The target is a DUF4911 domain-containing protein from Zetaproteobacteria, and the sequence shown may be one domain of it. The binder is a helical minibinder of 67 residues.

Target sequence: MASKQTLIIEVKLSSKQTFIFQSLLEAEEGLAVMRCFDPEHKKQQLWTTPDQRGELLEWLSTLPEAVEVQLSDEWVWRDARSNGGVV

Starting binder sequence: SMMRRVRRAQTFEELLQALSEFIRAASRRIDDLVRAGDYDEAESTRRAFIEFLAGLVEDFIERIRRQ

The two are predicted to dock like this:
Amino acid sequence: MASKQTLIIEVKLSSKQTFIFQSLLEAEEGLAVMRCFDPEHKKQQLWTTPDQRGELLEWLSTLPEAVEVQLSDEWVWRDARSNGGVV
Amino acid sequence: SMMRRVRRAQTFEELLQALSEFIRAASRRIDDLVRAGDYDEAESTRRAFIEFLAGLVEDFIERIRRQ
Repeated sequence: MASKQTLIIEVKLSSKQTFIFQSLLEAEEGLAVMRCFDPEHKKQQLWTTPDQRGELLEWLSTLPEAVEVQLSDEWVWRDARSNGGVV
Repeated sequence: SMMRRVRRAQTFEELLQALSEFIRAASRRIDDLVRAGDYDEAESTRRAFIEFLAGLVEDFIERIRRQ
């Protein structure tokens, strides 16, 4: 269990653009990990850290329009073990 | 970031170097689809990759022409 916080940034991506986006993200070495795909709502989650938030958001703003990524939400992941130990 | 390096590239060699990790990542995804037997998805993915790269190369050529 990490002692450091995980920041989740939710983005909307078409199924066609998800492949391009994943490949672009992987080229950035450790900026975020893409997780959770919701094809009905075209949503993906970028798992990162609060320290990397600024760099990740800046990177997103540099992407070509053809990728068509849209930011939709952002939250800090809660550690289920910590939550389960405190009611 | 890769896109910054792509946009700053002044030679074709610099452009290809900036794209190297992206091309490697895209190739792995296409290979994974082929290994899974998802041939239609693999072809669709490859076409999307080529189309995206063509756009970047076209932007590079136009940028150099204007200099």

The site is mostly helical. Target residues Phe19, Ile20, Leu24, Ala27 and Pro64 offer a nonpolar surface, with polar Ser23 among them and acidic Glu26, Glu28, Glu29 and Glu58 nearby. All structures and outcomes here are computed predictions, and none comes from an experiment. Each round makes one or two replacements in the parent sequence, the best binder so far, and is compared with it.

What does Ala26→Leu do in the binder's second helix, where alanine just grazes target Ser23?

It is predicted to destabilize the complex, so the parent sequence stays. The variant has no reliable modelled placement, which leaves crowding by the larger leucine only a guess.

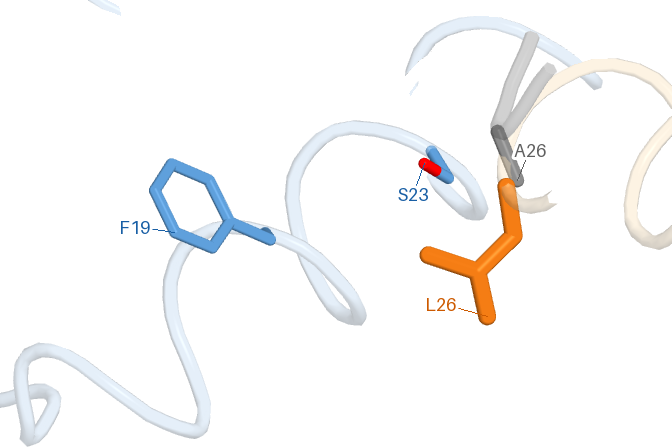
Ala26→Leu beside target Phe19 and Ser23, with the old side chain gray, the new one orange and target residues blue. The close-ups each come from a single predicted structure, whose polar contacts are dashed; the discussion ignores those that don't recur across predictions.

Binder Arg29, in the second helix, lies against target Phe19 and Gln22 and forms a salt bridge with Glu26. How does Arg29→Asn fare?

The modelled interaction gets stronger, and this variant becomes the parent sequence. Asparagine trades those contacts for a hydrogen bond to target Ser23. A short amide may suit that hydroxyl while having less flexibility to lose than arginine.

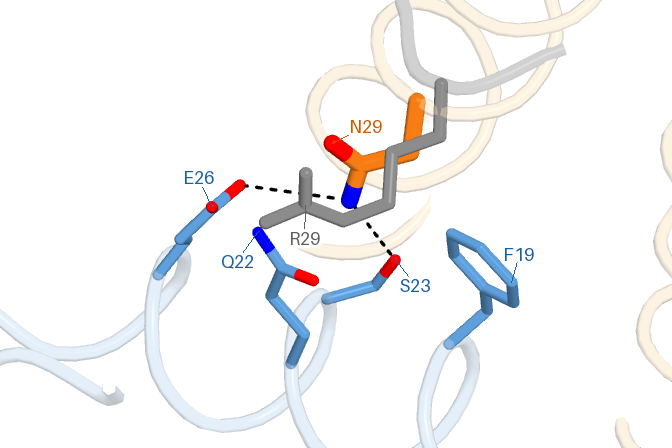
Arg29→Asn with target Phe19, Gln22, Ser23 and Glu26.

What if Ala26→Asn, beside target Ser23, comes with Phe52→Lys, which removes a third-helix ring resting on target Ile20, Leu24, Pro64 and Val67?

The predicted loss is large, and both are dropped. No dependable bound structure emerges. Placing a charge on a nonpolar patch is probably costly, but this round cannot separate the two replacements.

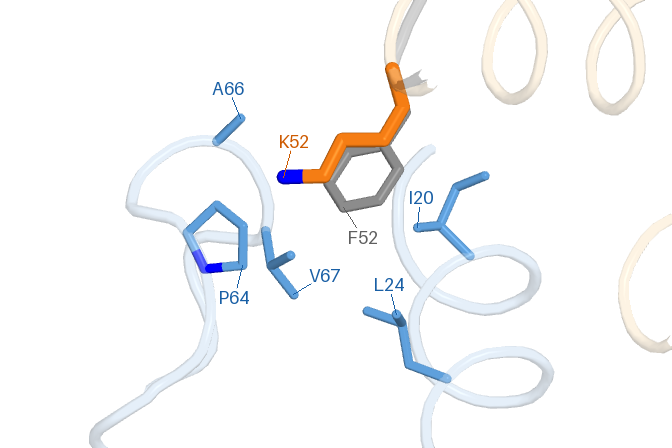
Phe52→Lys, overlaid on the earlier design's pose, with target Ile20, Leu24, Pro64 and Val67.

Binder Met2, in the first helix, touches target Leu24 and makes a backbone hydrogen bond to Glu28, while binder Arg28, in the second, pairs with target Glu26. What follows from Met2→Tyr with Arg28→Lys?

Together they are predicted to be harmful, and neither is kept. Tyrosine contacts target Leu24, Ala27 and Glu28 and hydrogen bonds to the Leu24 backbone, while lysine finds no lasting partner. Either replacement could contribute to the loss.

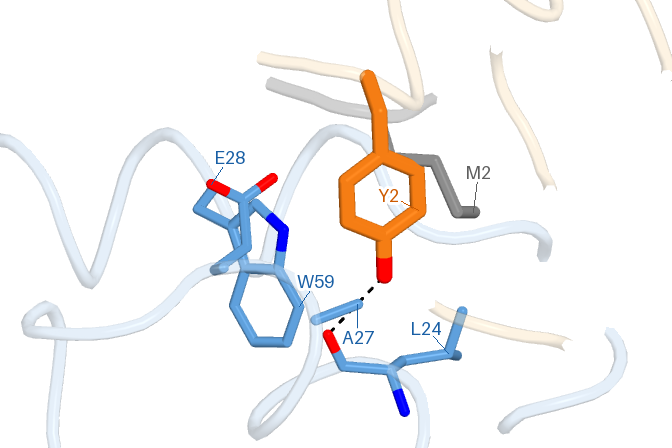
Met2→Tyr with target Leu24, Ala27, Glu28 and Trp59.

How does Leu56→Val turn out in the third helix, where leucine only brushes target Pro64?

The modelled interaction gets weaker, so leucine stays. Valine makes no stable contact with the target. Its shorter reach or lower helix propensity may be responsible.

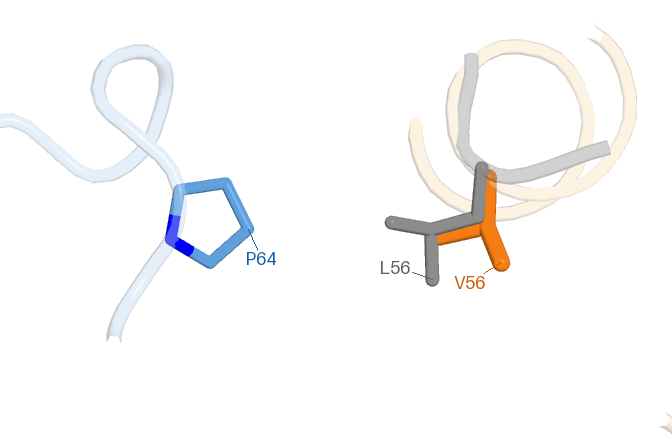
Leu56→Val near target Pro64.

Binder Leu33, in the second helix, rests on target Phe19. What comes of Leu33→Trp?

A predicted loss, and the parent sequence is unchanged. Tryptophan holds no consistent contact with the target, suggesting that its broad ring cannot settle where leucine does.

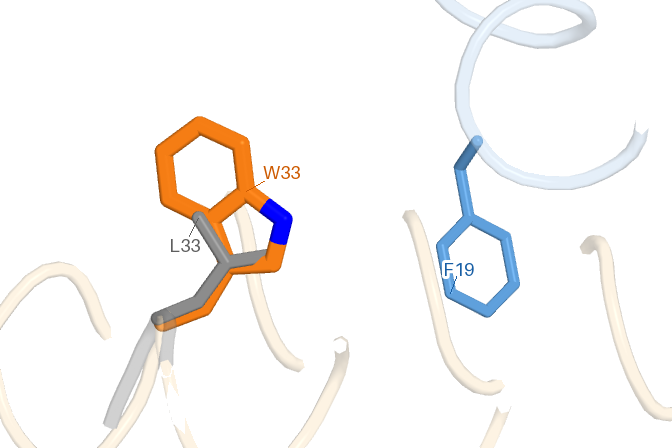
Leu33→Trp near target Phe19.

What happens with Met3→Gly, where the first-helix methionine lies against target Pro64?

It is predicted to destabilize the complex greatly and is discarded. Glycine only skims target Thr62. Binder Asn29 and Ile30 gain contact with target Phe19, but binder Arg28 loses its salt bridge to target Glu26. Removing the side chain probably costs useful packing, and glycine may also loosen the helix.

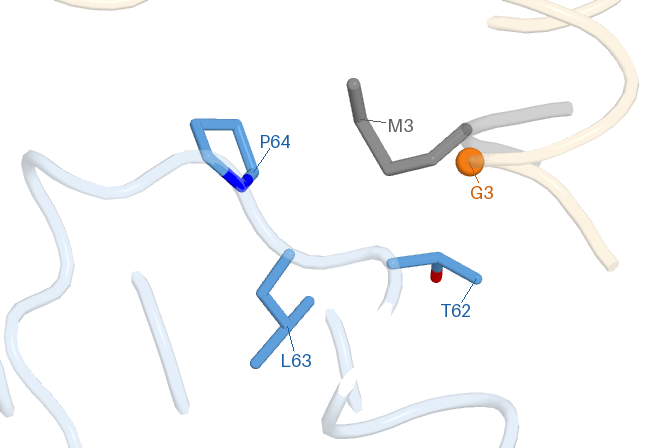
Met3→Gly with target Thr62, Leu63 and Pro64.

In the third helix, binder Ala48 sits against target Ile20. What is the effect of Ala48→Trp?

The modelled interaction gets much weaker, and alanine remains. Tryptophan reaches target Lys16, Gln17, Ile20 and Ala66, so the contacts alone do not explain the result. Its bulk may keep the rest of the interface from seating well.

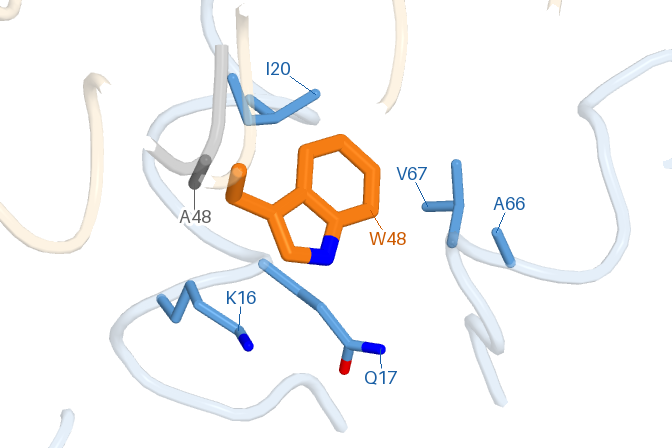
Ala48→Trp with target Lys16, Gln17, Ile20 and Ala66.

And Thr45→Ile, at a third-helix position that touches target Phe19?

This is predicted to be harmless but no real help, so it is not adopted. Isoleucine meets the same ring, and its extra nonpolar surface apparently adds little.

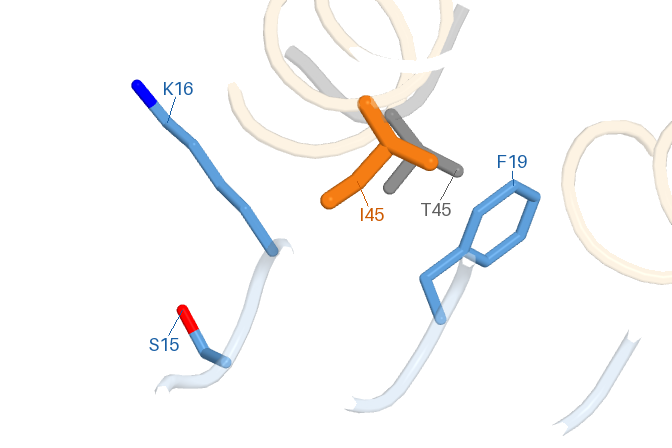
Thr45→Ile with target Ser15, Lys16 and Phe19.

Binder Ala26 and Leu56 lightly touch target Ser23 and Pro64, respectively. How do Ala26→Gln and Leu56→Val fare together?

The pair is predicted to be very harmful and is set aside. The binder cannot be placed with confidence. Valine alone gives a smaller predicted loss, which suggests that glutamine adds a penalty, perhaps through crowding.

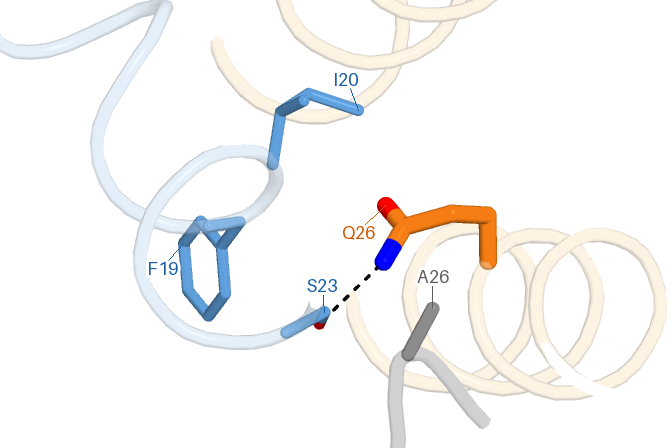
Ala26→Gln with target Phe19, Ile20 and Ser23.

What does Arg28→Glu do, reversing the charge of the binder residue that forms a salt bridge with target Glu26?

The modelled interaction stays about the same, and the parent sequence keeps arginine. Glutamate has no regular partner on the target. The bridge seems to be worth little, as is common for ion pairs exposed to water.

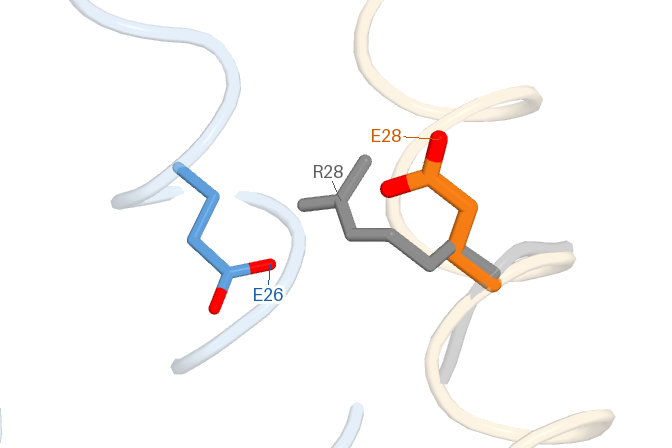
Arg28→Glu near target Glu26.

Binder Arg7, in the first helix, hydrogen bonds to the backbone of target Thr62. Where does Arg7→Met lead?

To a predicted loss, so it is not carried forward. Methionine makes no sustained target contact, and binder Met2 loses its packing against target Leu24, although binder Asn29 and Ile30 pick up target Phe19. The methionine side chain cannot donate a hydrogen bond, which is a likely cause.

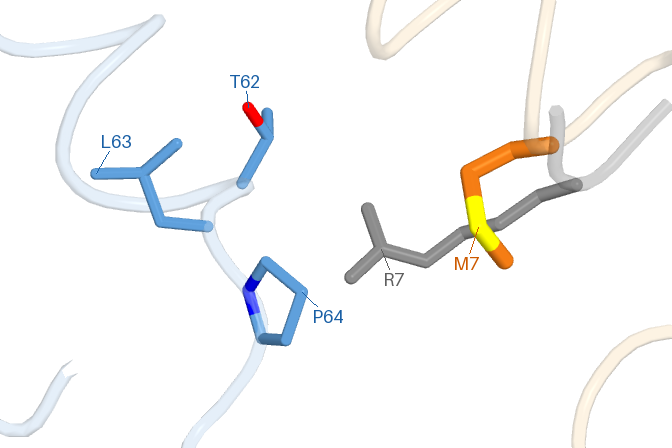
Arg7→Met with target Thr62, Leu63 and Pro64.

What about Ala26→Asn alone, replacing the alanine that grazes target Ser23?

It is predicted to destabilize the complex severely and is rejected. Asparagine still scarcely meets Ser23, while binder Arg4 loses its salt bridge to target Glu58. Taken with leucine and glutamine, this suggests that the position has little room for a larger side chain, polar or not.

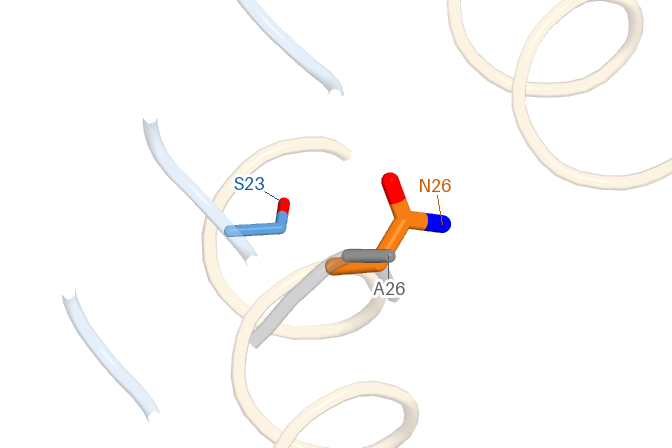
Ala26→Asn near target Ser23.

In the second helix, binder Glu21 touches target Ala27 and binder Ala25 touches target Ser23. What results from Glu21→Arg with Ala25→Val?

The pair is predicted to stabilize the complex, and both enter the parent sequence. Arginine keeps the Ala27 contact, hydrogen bonds to that residue's backbone and forms a salt bridge with target Glu29. Valine lies against target Ser23 and Glu26, and binder Asn29 and Ile30 gain contact with target Phe19. Better charge matching and fuller packing may both help, but neither replacement is tested alone.

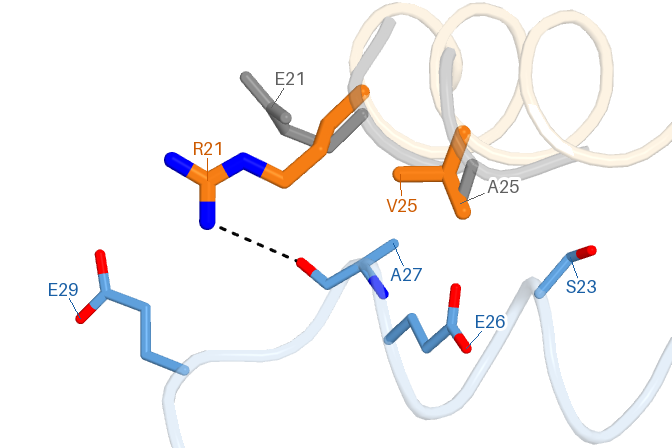
Glu21→Arg and Ala25→Val with target Ser23, Glu26, Ala27 and Glu29.

Binder Asn29 now touches target Phe19 and hydrogen bonds to Ser23 and Glu26. What does the reversal Asn29→Arg do in this setting?

Predicted binding hardly changes, so asparagine stays. Arginine lies against target Phe19 and Gln22 and hydrogen bonds to Gln22, Ser23 and the Phe19 backbone. Both residues now reach Ser23, which may be why asparagine's earlier advantage fades.

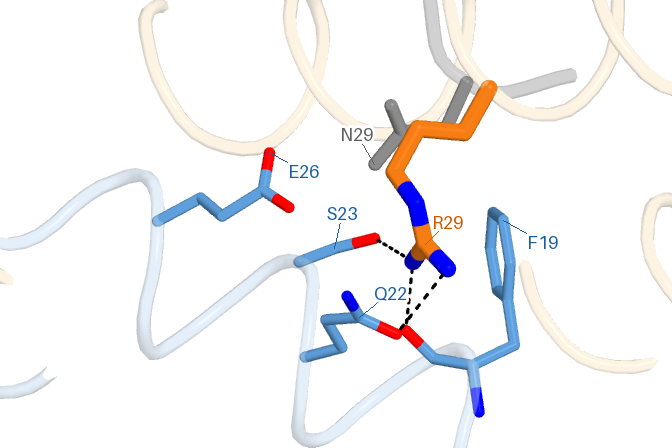
Asn29→Arg with target Phe19, Gln22, Ser23 and Glu26.

How does Thr45→Ser fare, trimming a methyl group from the binder residue against target Phe19?

It is predicted to be helpful and joins the parent sequence. Serine keeps the Phe19 contact, and binder Ala48 comes against target Ile20. Since isoleucine makes no real difference here, shedding the branch it shares with threonine may let the third helix settle closer.

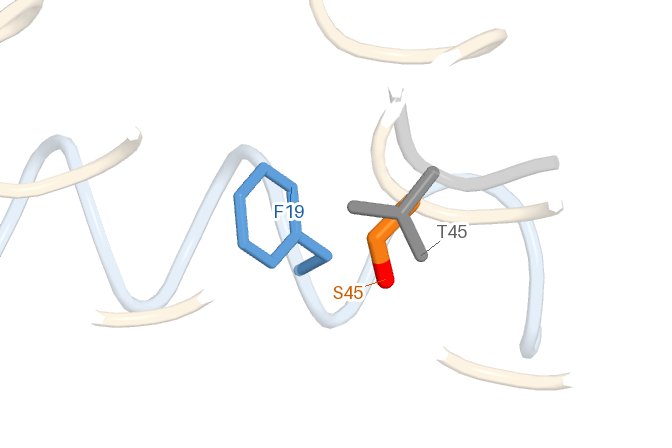
Thr45→Ser near target Phe19.

Which design is best overall?

It carries Glu21→Arg, Ala25→Val, Arg29→Asn and Thr45→Ser. It shows a large predicted gain over the start, and its interface is modelled with confidence.

Its sequence: SMMRRVRRAQTFEELLQALSRFIRVASRNIDDLVRAGDYDEAESSRRAFIEFLAGLVEDFIERIRRQ

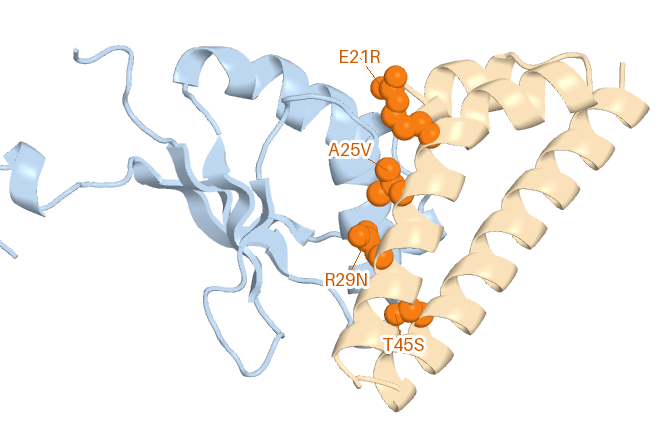
The whole final complex, with the target pale blue, the binder pale orange and side chains that differ from the start as orange spheres.

What does this target want from a binder?

The predictions favor close nonpolar packing: binder Phe52 against target Ile20, Leu24 and Pro64, binder Phe22 and Met2 against target Leu24, and binder Met3 against target Pro64. Around target Phe19 and Ile20 they favor small residues, namely binder Ala26, Ser45 and Ala48. Binder position 29 suits a side chain that can hydrogen bond to target Ser23.

Arginines supply further polar contacts, with binder Arg4 reaching target Glu58 and binder Arg7 the target Thr62 backbone. Binder Arg21, which pairs with target Glu29, is favored together with binder Val25. The charge at binder position 28 appears to matter little.

The predictions argue against enlarging binder Ala26, putting tryptophan at 33 or 48, shortening Met3 or Leu56, and removing the hydrogen bond donor at 7. Lysine at 52 and tyrosine at 2 are also suspect, though each is tried only alongside another replacement.